# Mutating a minibinder against a fungal LYR protein

The target is a Complex 1 LYR protein domain-containing protein from Agaricomycetes. Its largely helical binding site combines an apolar patch with several arginines, and a 92-residue minibinder meets it with two helices.

Target sequence: MPPLSGLQRDVFAMYRRALRMAARKDPAKRADWTTFIRYTFRTRATSVGPRDIGAIEYLLRQGRKQLELYESPSVRDCSVTSEMHAWEEGRRRRWRNEEESR

Starting binder: NEEKLFLEIFDVIDRLDDSDEDVVVRFEVNGKVVELVLVKEGDKIKFVIIIDFNDSSSSSSSSSSDGNTETADDVDSFLEALMRALEEVADQ

Predicted structure:
Amino acid sequence: MPPLSGLQRDVFAMYRRALRMAARKDPAKRADWTTFIRYTFRTRATSVGPRDIGAIEYLLRQGRKQLELYESPSVRDCSVTSEMHAWEEGRRRRWRNEEESR
Amino acid sequence: NEEKLFLEIFDVIDRLDDSDEDVVVRFEVNGKVVELVLVKEGDKIKFVIIIDFNDSSSSSSSSSSDGNTETADDVDSFLEALMRALEEVADQ
């Protein structure tokens, strides 16, 4: 079984790859793709215990398959729900407030 | 608590991806504040991880963190160093 820090590294490497995939999408759709990636990775990360090695490995395998599909030029759109949009707005507001309180 | 730390690293990655500006992030681990200051220098990341023991019990508030600047060869190496430092504080 790989060490936990190795699995965490794999999760973050996949996240960085997913952000690069989003950046290659149509400019009109990039913001939606980026919001989708930011939301889904965080949601999946909280859906399993940080020490649940089997669950983490499963999510990594499924995530790799999904990302390979998204990287296909034929996949142009993603579905971004109102919940994802609201989450992204809240994230941006928190970030801006932190900058101003410096 | 462990989930919170994991989620904060996503935010660090977002900052590194979006900007070449200095990044300052604070983590709370076991009641202690851990501060990360980082700057991109070319392909490398120069950073300082400062461990601030907020639970100091005396009036003499001597800091235990040394604030040594480190350099990581890439983002993956930096993330590994960050995760290792946070896990060490969490184990105390």
């Amino acid at each position: 079984m790989p060490p936990l820090s190795g699995l965490q590294r794999d999760v973050f490497a996949m996240y960085r790859r997913a952000l690069r995939m989003a950046a290659r999408k149509d400019p009109a759709k990039r913001a939606d793709w980026t919001t989708f990636i930011r939301y889904t990775f965080r949601t999946r990360a909280t859906s399993v215990g940080p020490r649940d090695i089997g669950a983490i490995e499963y999510l990594l395998r499924q995530g790799r398959k999904q990302l390979e599909l998204y990287e296909s030029p034929s996949v142009r759109d993603c579905s971004v729900t109102s919940e994802m949009h609201a989450w992204e707005e809240g994230r941006r507001r928190r970030w801006r407030n932190e900058e101003e309180s410096r | 608590n462990e989930e919170k730390l994991f989620l904060e690293i996503f935010d660090v990655i977002d900052r590194l991806d979006d900007s070449d500006e200095d990044v300052v992030v604070r983590f709370e681990v076991n009641g202690k504040v851990v501060e990360l200051v980082l700057v991109k220098e070319g392909d490398k990341i120069k950073f300082v991880i400062i461990i601030d023991f907020n639970d100091s019990s005396s009036s003499s508030s001597s800091s235990s963190s040394d604030g040594n600047t480190e350099t990581a060869d890439d983002v993956d190496s930096f993330l590994e160093a960050l995760m290792r430092a946070l896990e060490e504080v969490a184990d105390q």

All structures and outcomes here are computed, and none rests on a binding measurement. Mutations always refer to the binder. Each mutant is made from, and compared with, the best design so far, called the parent.

## F10D + E80P

It seems from the prediction that F10D + E80P is highly unfavorable to binding, and no reliable complex emerges. In the parent, Phe10 of helix 1 lies against target Val11, Phe12, Tyr15, Phe41, Arg42 and Ala45, while Glu80 of helix 2 pairs with target Arg9. Aspartate puts a charge into a mostly apolar site, and proline tends to break helices, so either could be responsible.

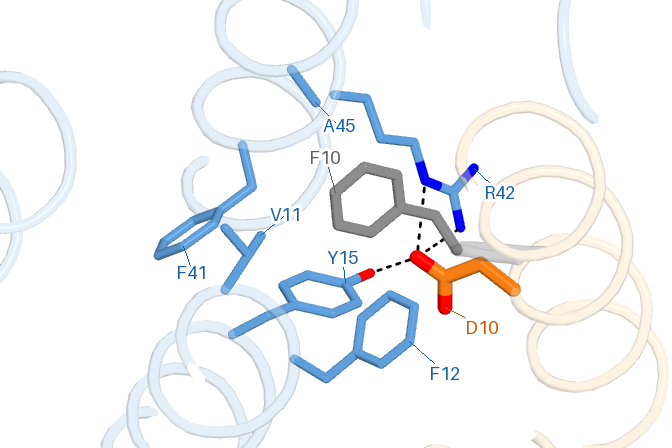
F10D near target Val11, Phe12, Tyr15, Phe41, Arg42 and Ala45, with the old side chain gray, the new one orange and target residues blue. Throughout, dashed lines are the polar contacts of just the one model drawn; the discussion ignores those that don't recur across predictions.

## V75E + E80Q

Following V75E + E80Q, the complex shows impaired predicted binding. Val75 rested on target Arg16, whereas Glu75 forms salt bridges with target Arg16 and Arg20. However, binder Asp76 loses its own bridge to Arg16, and Gln80 only grazes target Arg9. New ion pairs may bring little when they replace existing ones.

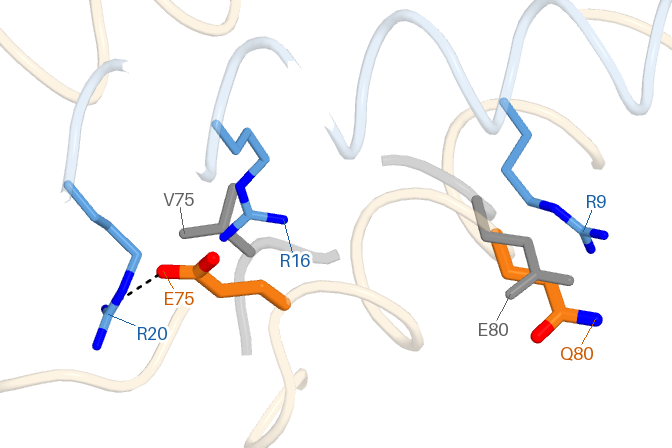
V75E + E80Q near target Arg9, Arg16 and Arg20, with the old binder superimposed on the new pose.

## E2D

The E2D form is predicted to grip the target about as tightly as the parent. Although shorter, aspartate keeps both the contact with target Pro50 and the salt bridge to target Arg51.

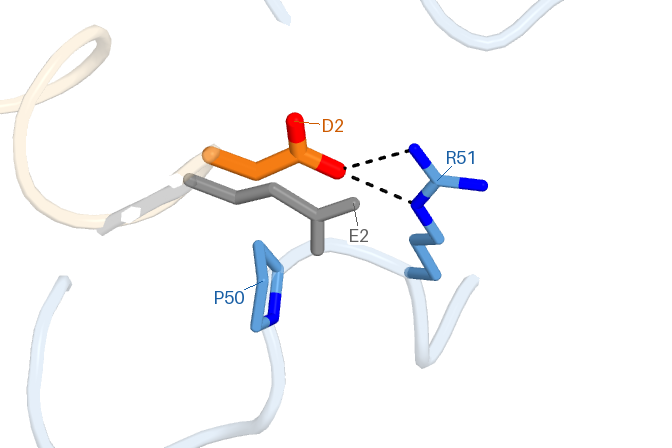
E2D beside target Pro50 and Arg51.

## E3D + D11L

The binder bearing E3D + D11L is predicted to stick far worse than the parent, with no dependable docking position. Binder Glu3 only skimmed the target, but Asp11 formed a salt bridge with target Arg42, which leucine cannot do. That makes D11L the likelier cause, though it is not tested alone.

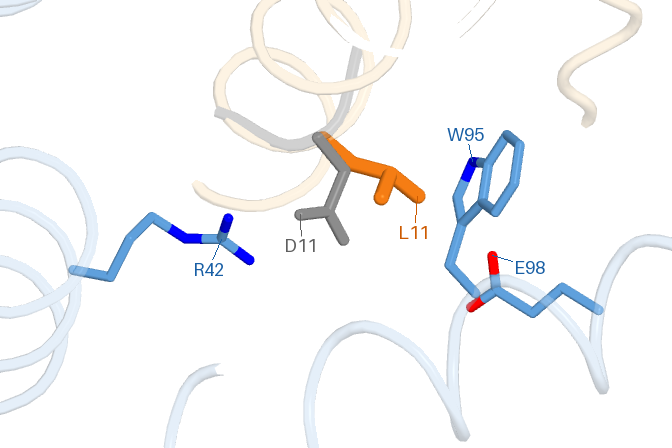
D11L with target Arg42, Trp95 and Glu98.

## E2K

In the model, E2K seems inconsequential for binding. Lysine gives up the bridge to target Arg51 and merely brushes target Gln8 and Pro50. Tolerance of a charge reversal suggests that this ion pair, at the start of helix 1, contributes little.

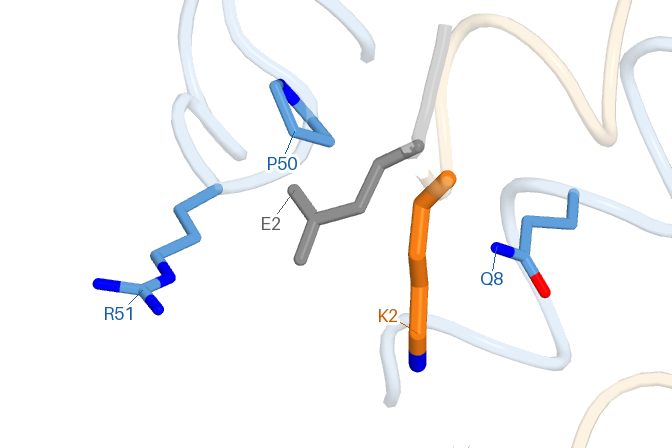
E2K near target Gln8, Pro50 and Arg51.

## E3Q + E80R

Following E3Q + E80R, predicted binding is essentially unchanged. Binder Gln3 makes closer contact with target Thr46 and hydrogen-bonds to its backbone. Arg80 lies against target Arg9 where glutamate formed a salt bridge. Either the effects cancel or neither matters much.

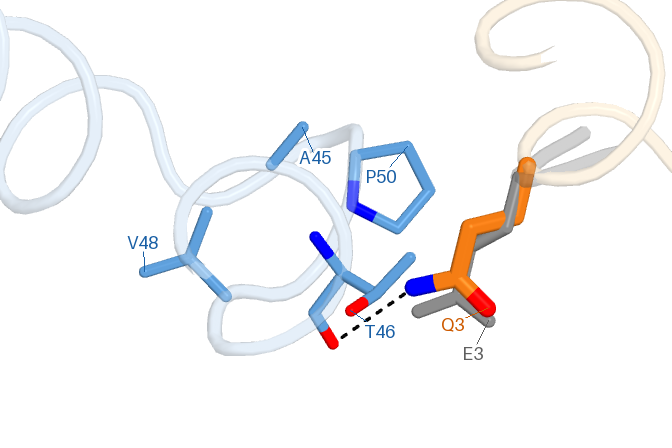
E3Q with target Ala45, Thr46, Val48 and Pro50.

## E2M

The E2M form is expected to hold the target about as tightly as the parent. Methionine keeps the contact with target Pro50 but cannot pair with target Arg51. Binder position 2 thus appears to accept acidic, basic and apolar side chains.

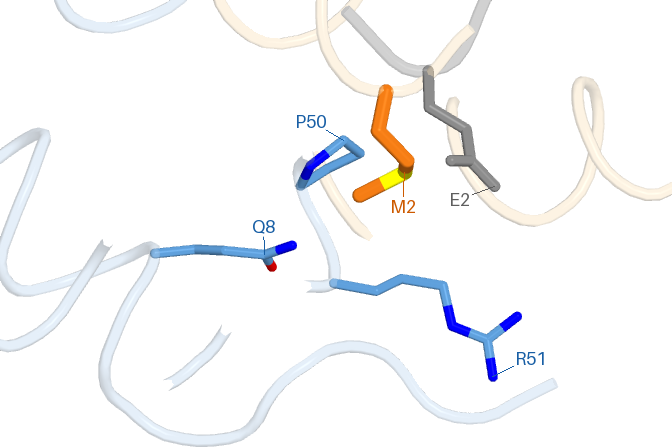
E2M near target Gln8, Pro50 and Arg51.

## E87K

The binder bearing E87K is predicted to stick about as well as the parent. Glu87, in helix 2, only grazes target Gln8, and lysine finds no lasting partner, so there is little to lose in this pose.

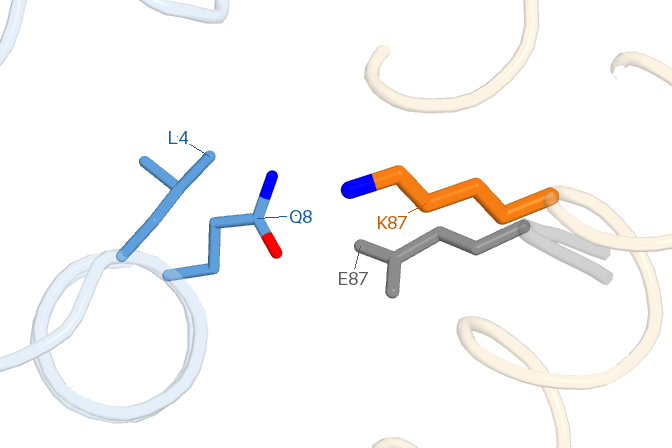
E87K near target Leu4 and Gln8.

## L7F + D11Y

The prediction suggests that L7F + D11Y is unfavorable to binding. Binder Leu7 lay on target Arg42 and Thr46, while Phe7 lies on Ala45 and Thr46. Tyr11 abandons the bridge to Arg42, reaching target Arg94 and hydrogen-bonding to target Glu98. Both positions therefore let go of Arg42, and the new contacts apparently fail to compensate.

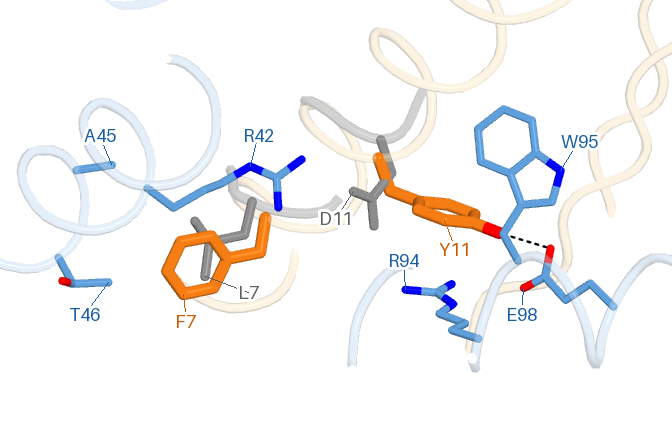
L7F + D11Y with target Arg42, Ala45, Thr46, Arg94, Trp95 and Glu98.

## I9V + S77D

Following I9V + S77D, the complex shows greatly improved predicted binding, and this mutant becomes the parent. In helix 1, Val9 touches target Phe12 as isoleucine did. In helix 2, Asp77 forms a salt bridge with target Arg9, where serine had no stable partner. Binder Phe6 also gains target Pro50 and Ile56, and binder Leu79 reaches Phe12. The smaller side chain, the added charge or both may let the helices seat more closely.

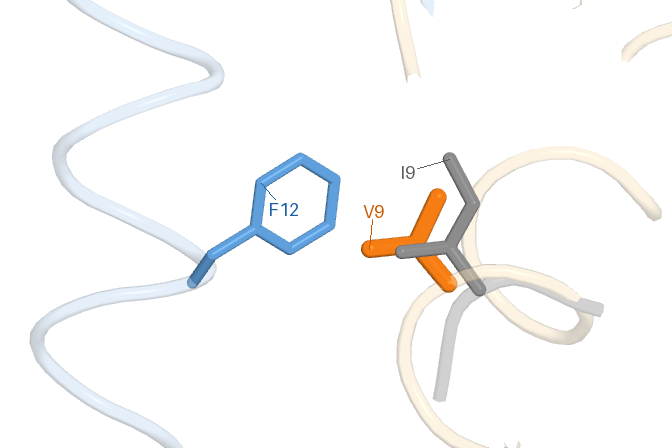
I9V against target Phe12.

## V9T

The V9T form is predicted to grip the target far less tightly. Threonine still touches target Phe12, but binder Phe6 loses target Pro50 and Ile56. Threonine is close to valine in shape, with a hydroxyl replacing a methyl, so polarity beside the aromatic ring is the probable problem.

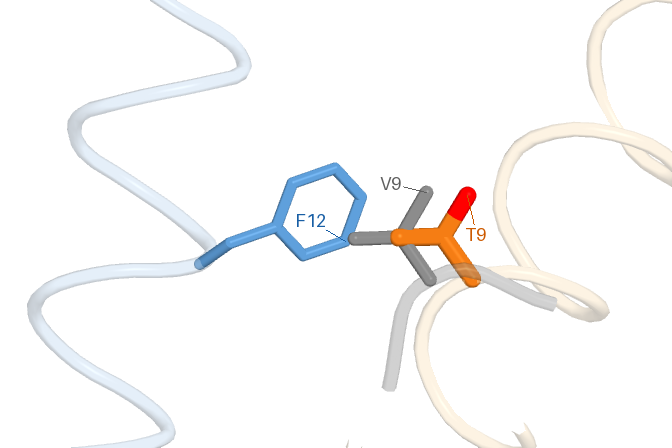
V9T against target Phe12.

## E3H + R15W

The binder bearing E3H + R15W is predicted to stick worse than the parent. His3 settles on target Pro50, which glutamate only brushed, and binder Trp15 lies on target Trp95 as arginine did. The parent's salt bridge from binder Glu87 to target Arg51 disappears. These contacts do not reveal which mutation is responsible.

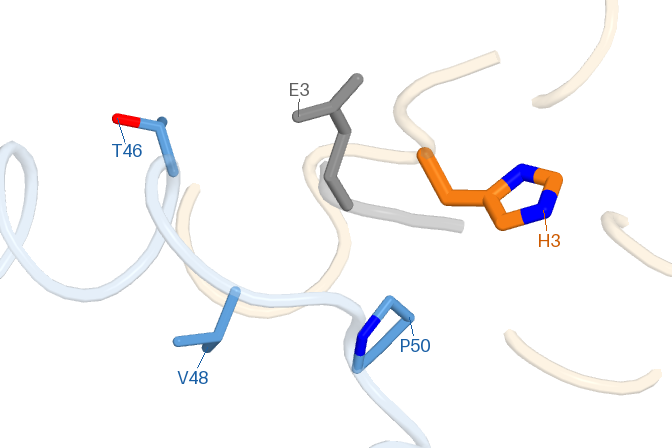
E3H near target Thr46, Val48 and Pro50.

## V9Q

In the model, V9Q seems highly unfavorable to binding. Glutamine keeps the contact with target Phe12, yet binder Phe6 again leaves target Pro50 and Ile56, and binder Leu7 leaves target Arg42. Two polar replacements with similar effects suggest that position 9 needs an apolar side chain.

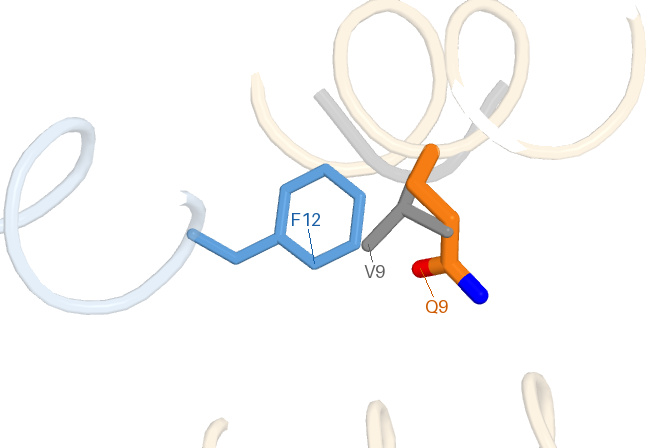
V9Q against target Phe12.

## L79V + E80I

Following L79V + E80I, predicted binding is severely impaired. Binder Val79 still meets target Phe12, while Ile80 rests on target Arg9 without the former salt bridge. Binder Phe6 loses target Ile56, and binder Phe10 loses target Val11. The shorter, branched valine may support the apolar core less well than leucine.

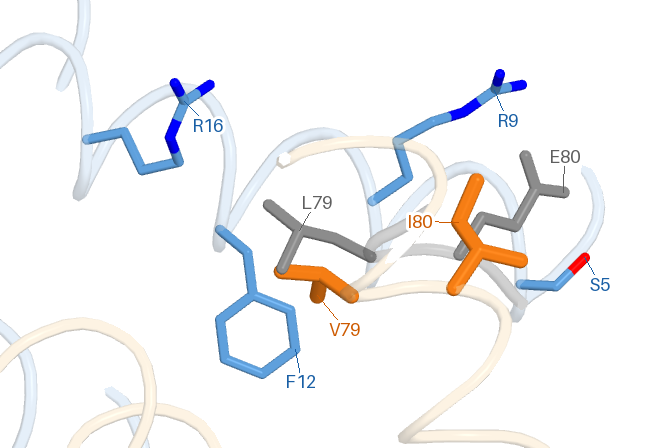
L79V + E80I with target Ser5, Arg9, Phe12 and Arg16.

## E80I + E87T

The E80I + E87T form is expected to grip about as tightly as the parent. Binder Ile80 trades its salt bridge for packing against target Gln8, Arg9 and Phe12. Thr87 gives up the glutamate's bonds to target Gln8 and Arg51. Since isoleucine is tolerated here, L79V becomes the stronger suspect in the preceding mutant.

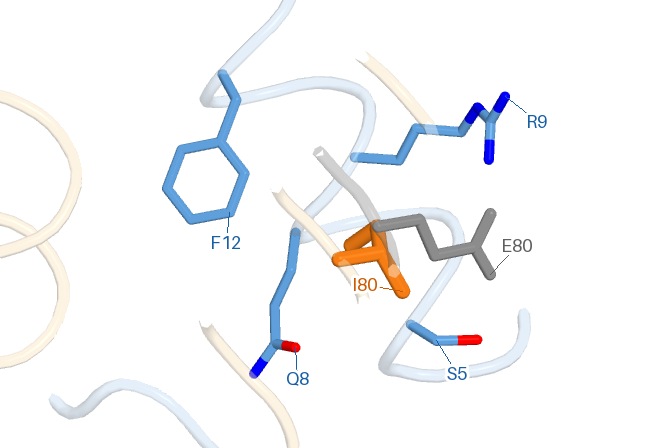
E80I with target Ser5, Gln8, Arg9 and Phe12.

## D14S

The binder bearing D14S is predicted to stick far worse, and the model finds no trustworthy pose. Asp14, in helix 1, hydrogen-bonds to target Tyr15 and bridges target Arg38 and Arg42. Short, neutral serine cannot reproduce this network. Because the mutation is made alone, it points directly to the carboxylate as an anchor.

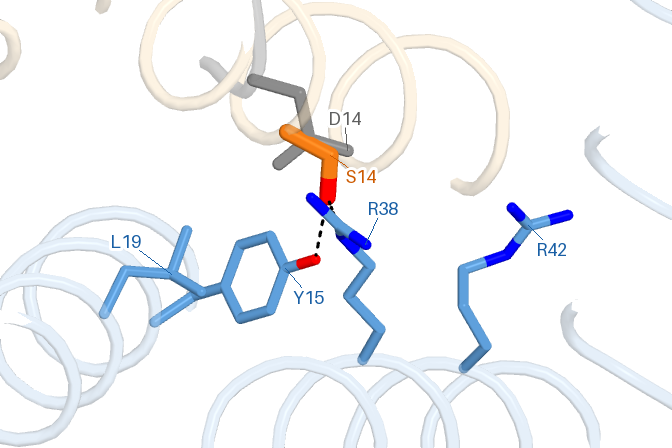
D14S with target Tyr15, Leu19, Arg38 and Arg42.

## R15T + M83L

The prediction suggests that R15T + M83L is highly unfavorable to binding. Binder Thr15 loses the arginine's contact with target Trp95. Binder Met83 spanned target Gln8, Phe12 and Pro50, whereas leucine touches Arg9 and Phe12. The bridge from binder Asp77 to Arg9 also breaks. Lost reach at either position could be the cause.

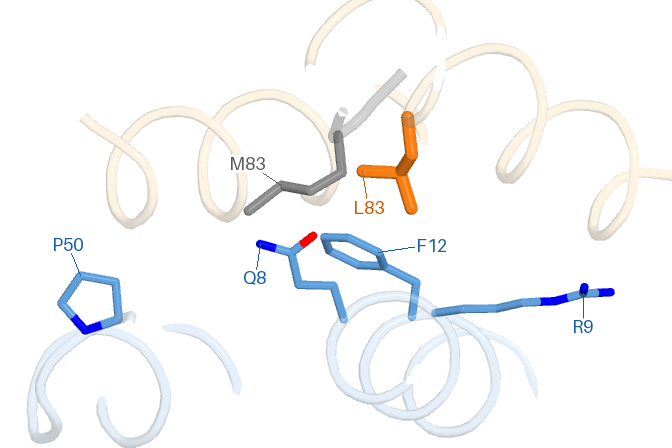
M83L with target Gln8, Arg9, Phe12 and Pro50.

## R15F + V75Q

Following R15F + V75Q, predicted binding is greatly impaired. Binder Phe15 keeps contact with target Trp95, and Gln75 adds a hydrogen bond to target Arg16, which valine simply rested on. However, the binder shifts, pulling its Phe6 off target Pro50 and Ile56 and its Asp77 off target Arg9. The local gain probably cannot offset this poorer overall fit.

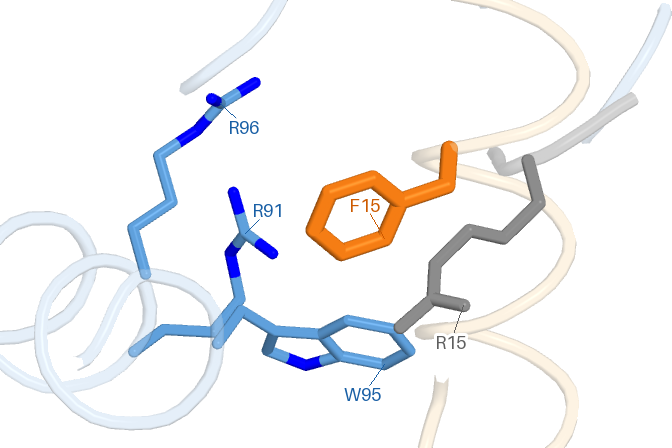
R15F with target Arg91, Trp95 and Arg96.

## D18E

The D18E form is predicted to grip the target more tightly and is carried forward. Binder Asp18 has no lasting target contact in the parent, while Glu18 bridges target Arg38 and Arg91. The extra methylene probably brings the same charge within reach of both. Binder Glu2 loses its bridge to target Arg51, which earlier mutants suggested was dispensable.

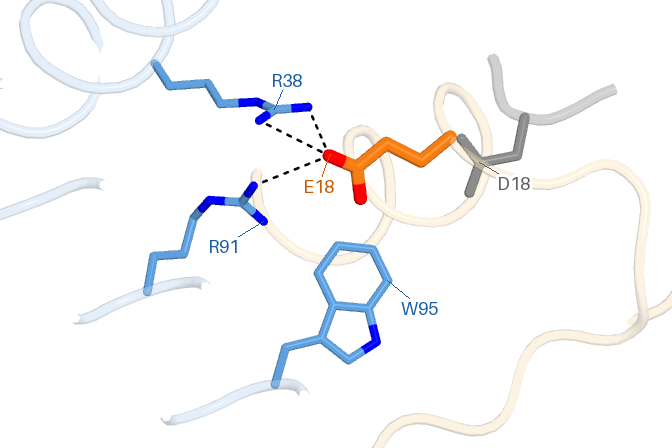
D18E with target Arg38, Arg91 and Trp95.

## The resulting binder

The best design carries I9V + S77D + D18E. Its interface is modelled with confidence, and its predicted binding is far better than that of the starting binder.

Final binder: NEEKLFLEVFDVIDRLDESDEDVVVRFEVNGKVVELVLVKEGDKIKFVIIIDFNDSSSSSSSSSSDGNTETADDVDDFLEALMRALEEVADQ

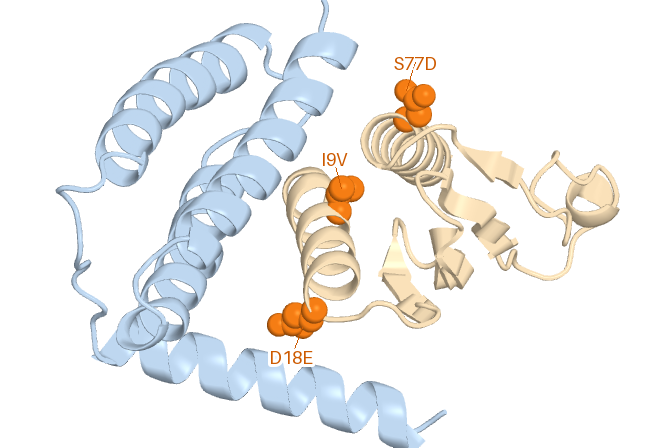
The final complex, with the target pale blue, the binder pale orange and side chains that differ from the start as orange spheres.

## What the target wants

The predictions favor an apolar core around target Phe12. Binder Phe6 and Phe10 cover much of this patch, supported by Leu7, Val9, Ile13, Leu79 and Met83. Position 9 is best kept apolar, and shortening Leu79 or Met83 appears risky. Contact between binder Phe6 and target Ile56 accompanies the large gain and vanishes in several large losses.

Around that core, the predictions favor acidic side chains that reach the target's arginines. Binder Asp14, facing Arg38 and Arg42, has the clearest support, and glutamate is preferred to aspartate at position 18, facing Arg38 and Arg91. Binder Asp11 near Arg42 and Asp77 near Arg9 also look worth keeping, as do binder Arg15 and Val75, although all were changed only alongside other mutations.

Binder positions 2, 3, 80 and 87 appear more permissive, so a salt bridge is not automatically valuable. The predictions argue chiefly against putting polar groups in the core, removing the acids that face target Arg38 and Arg42, and adding peripheral contacts at the cost of the central packing.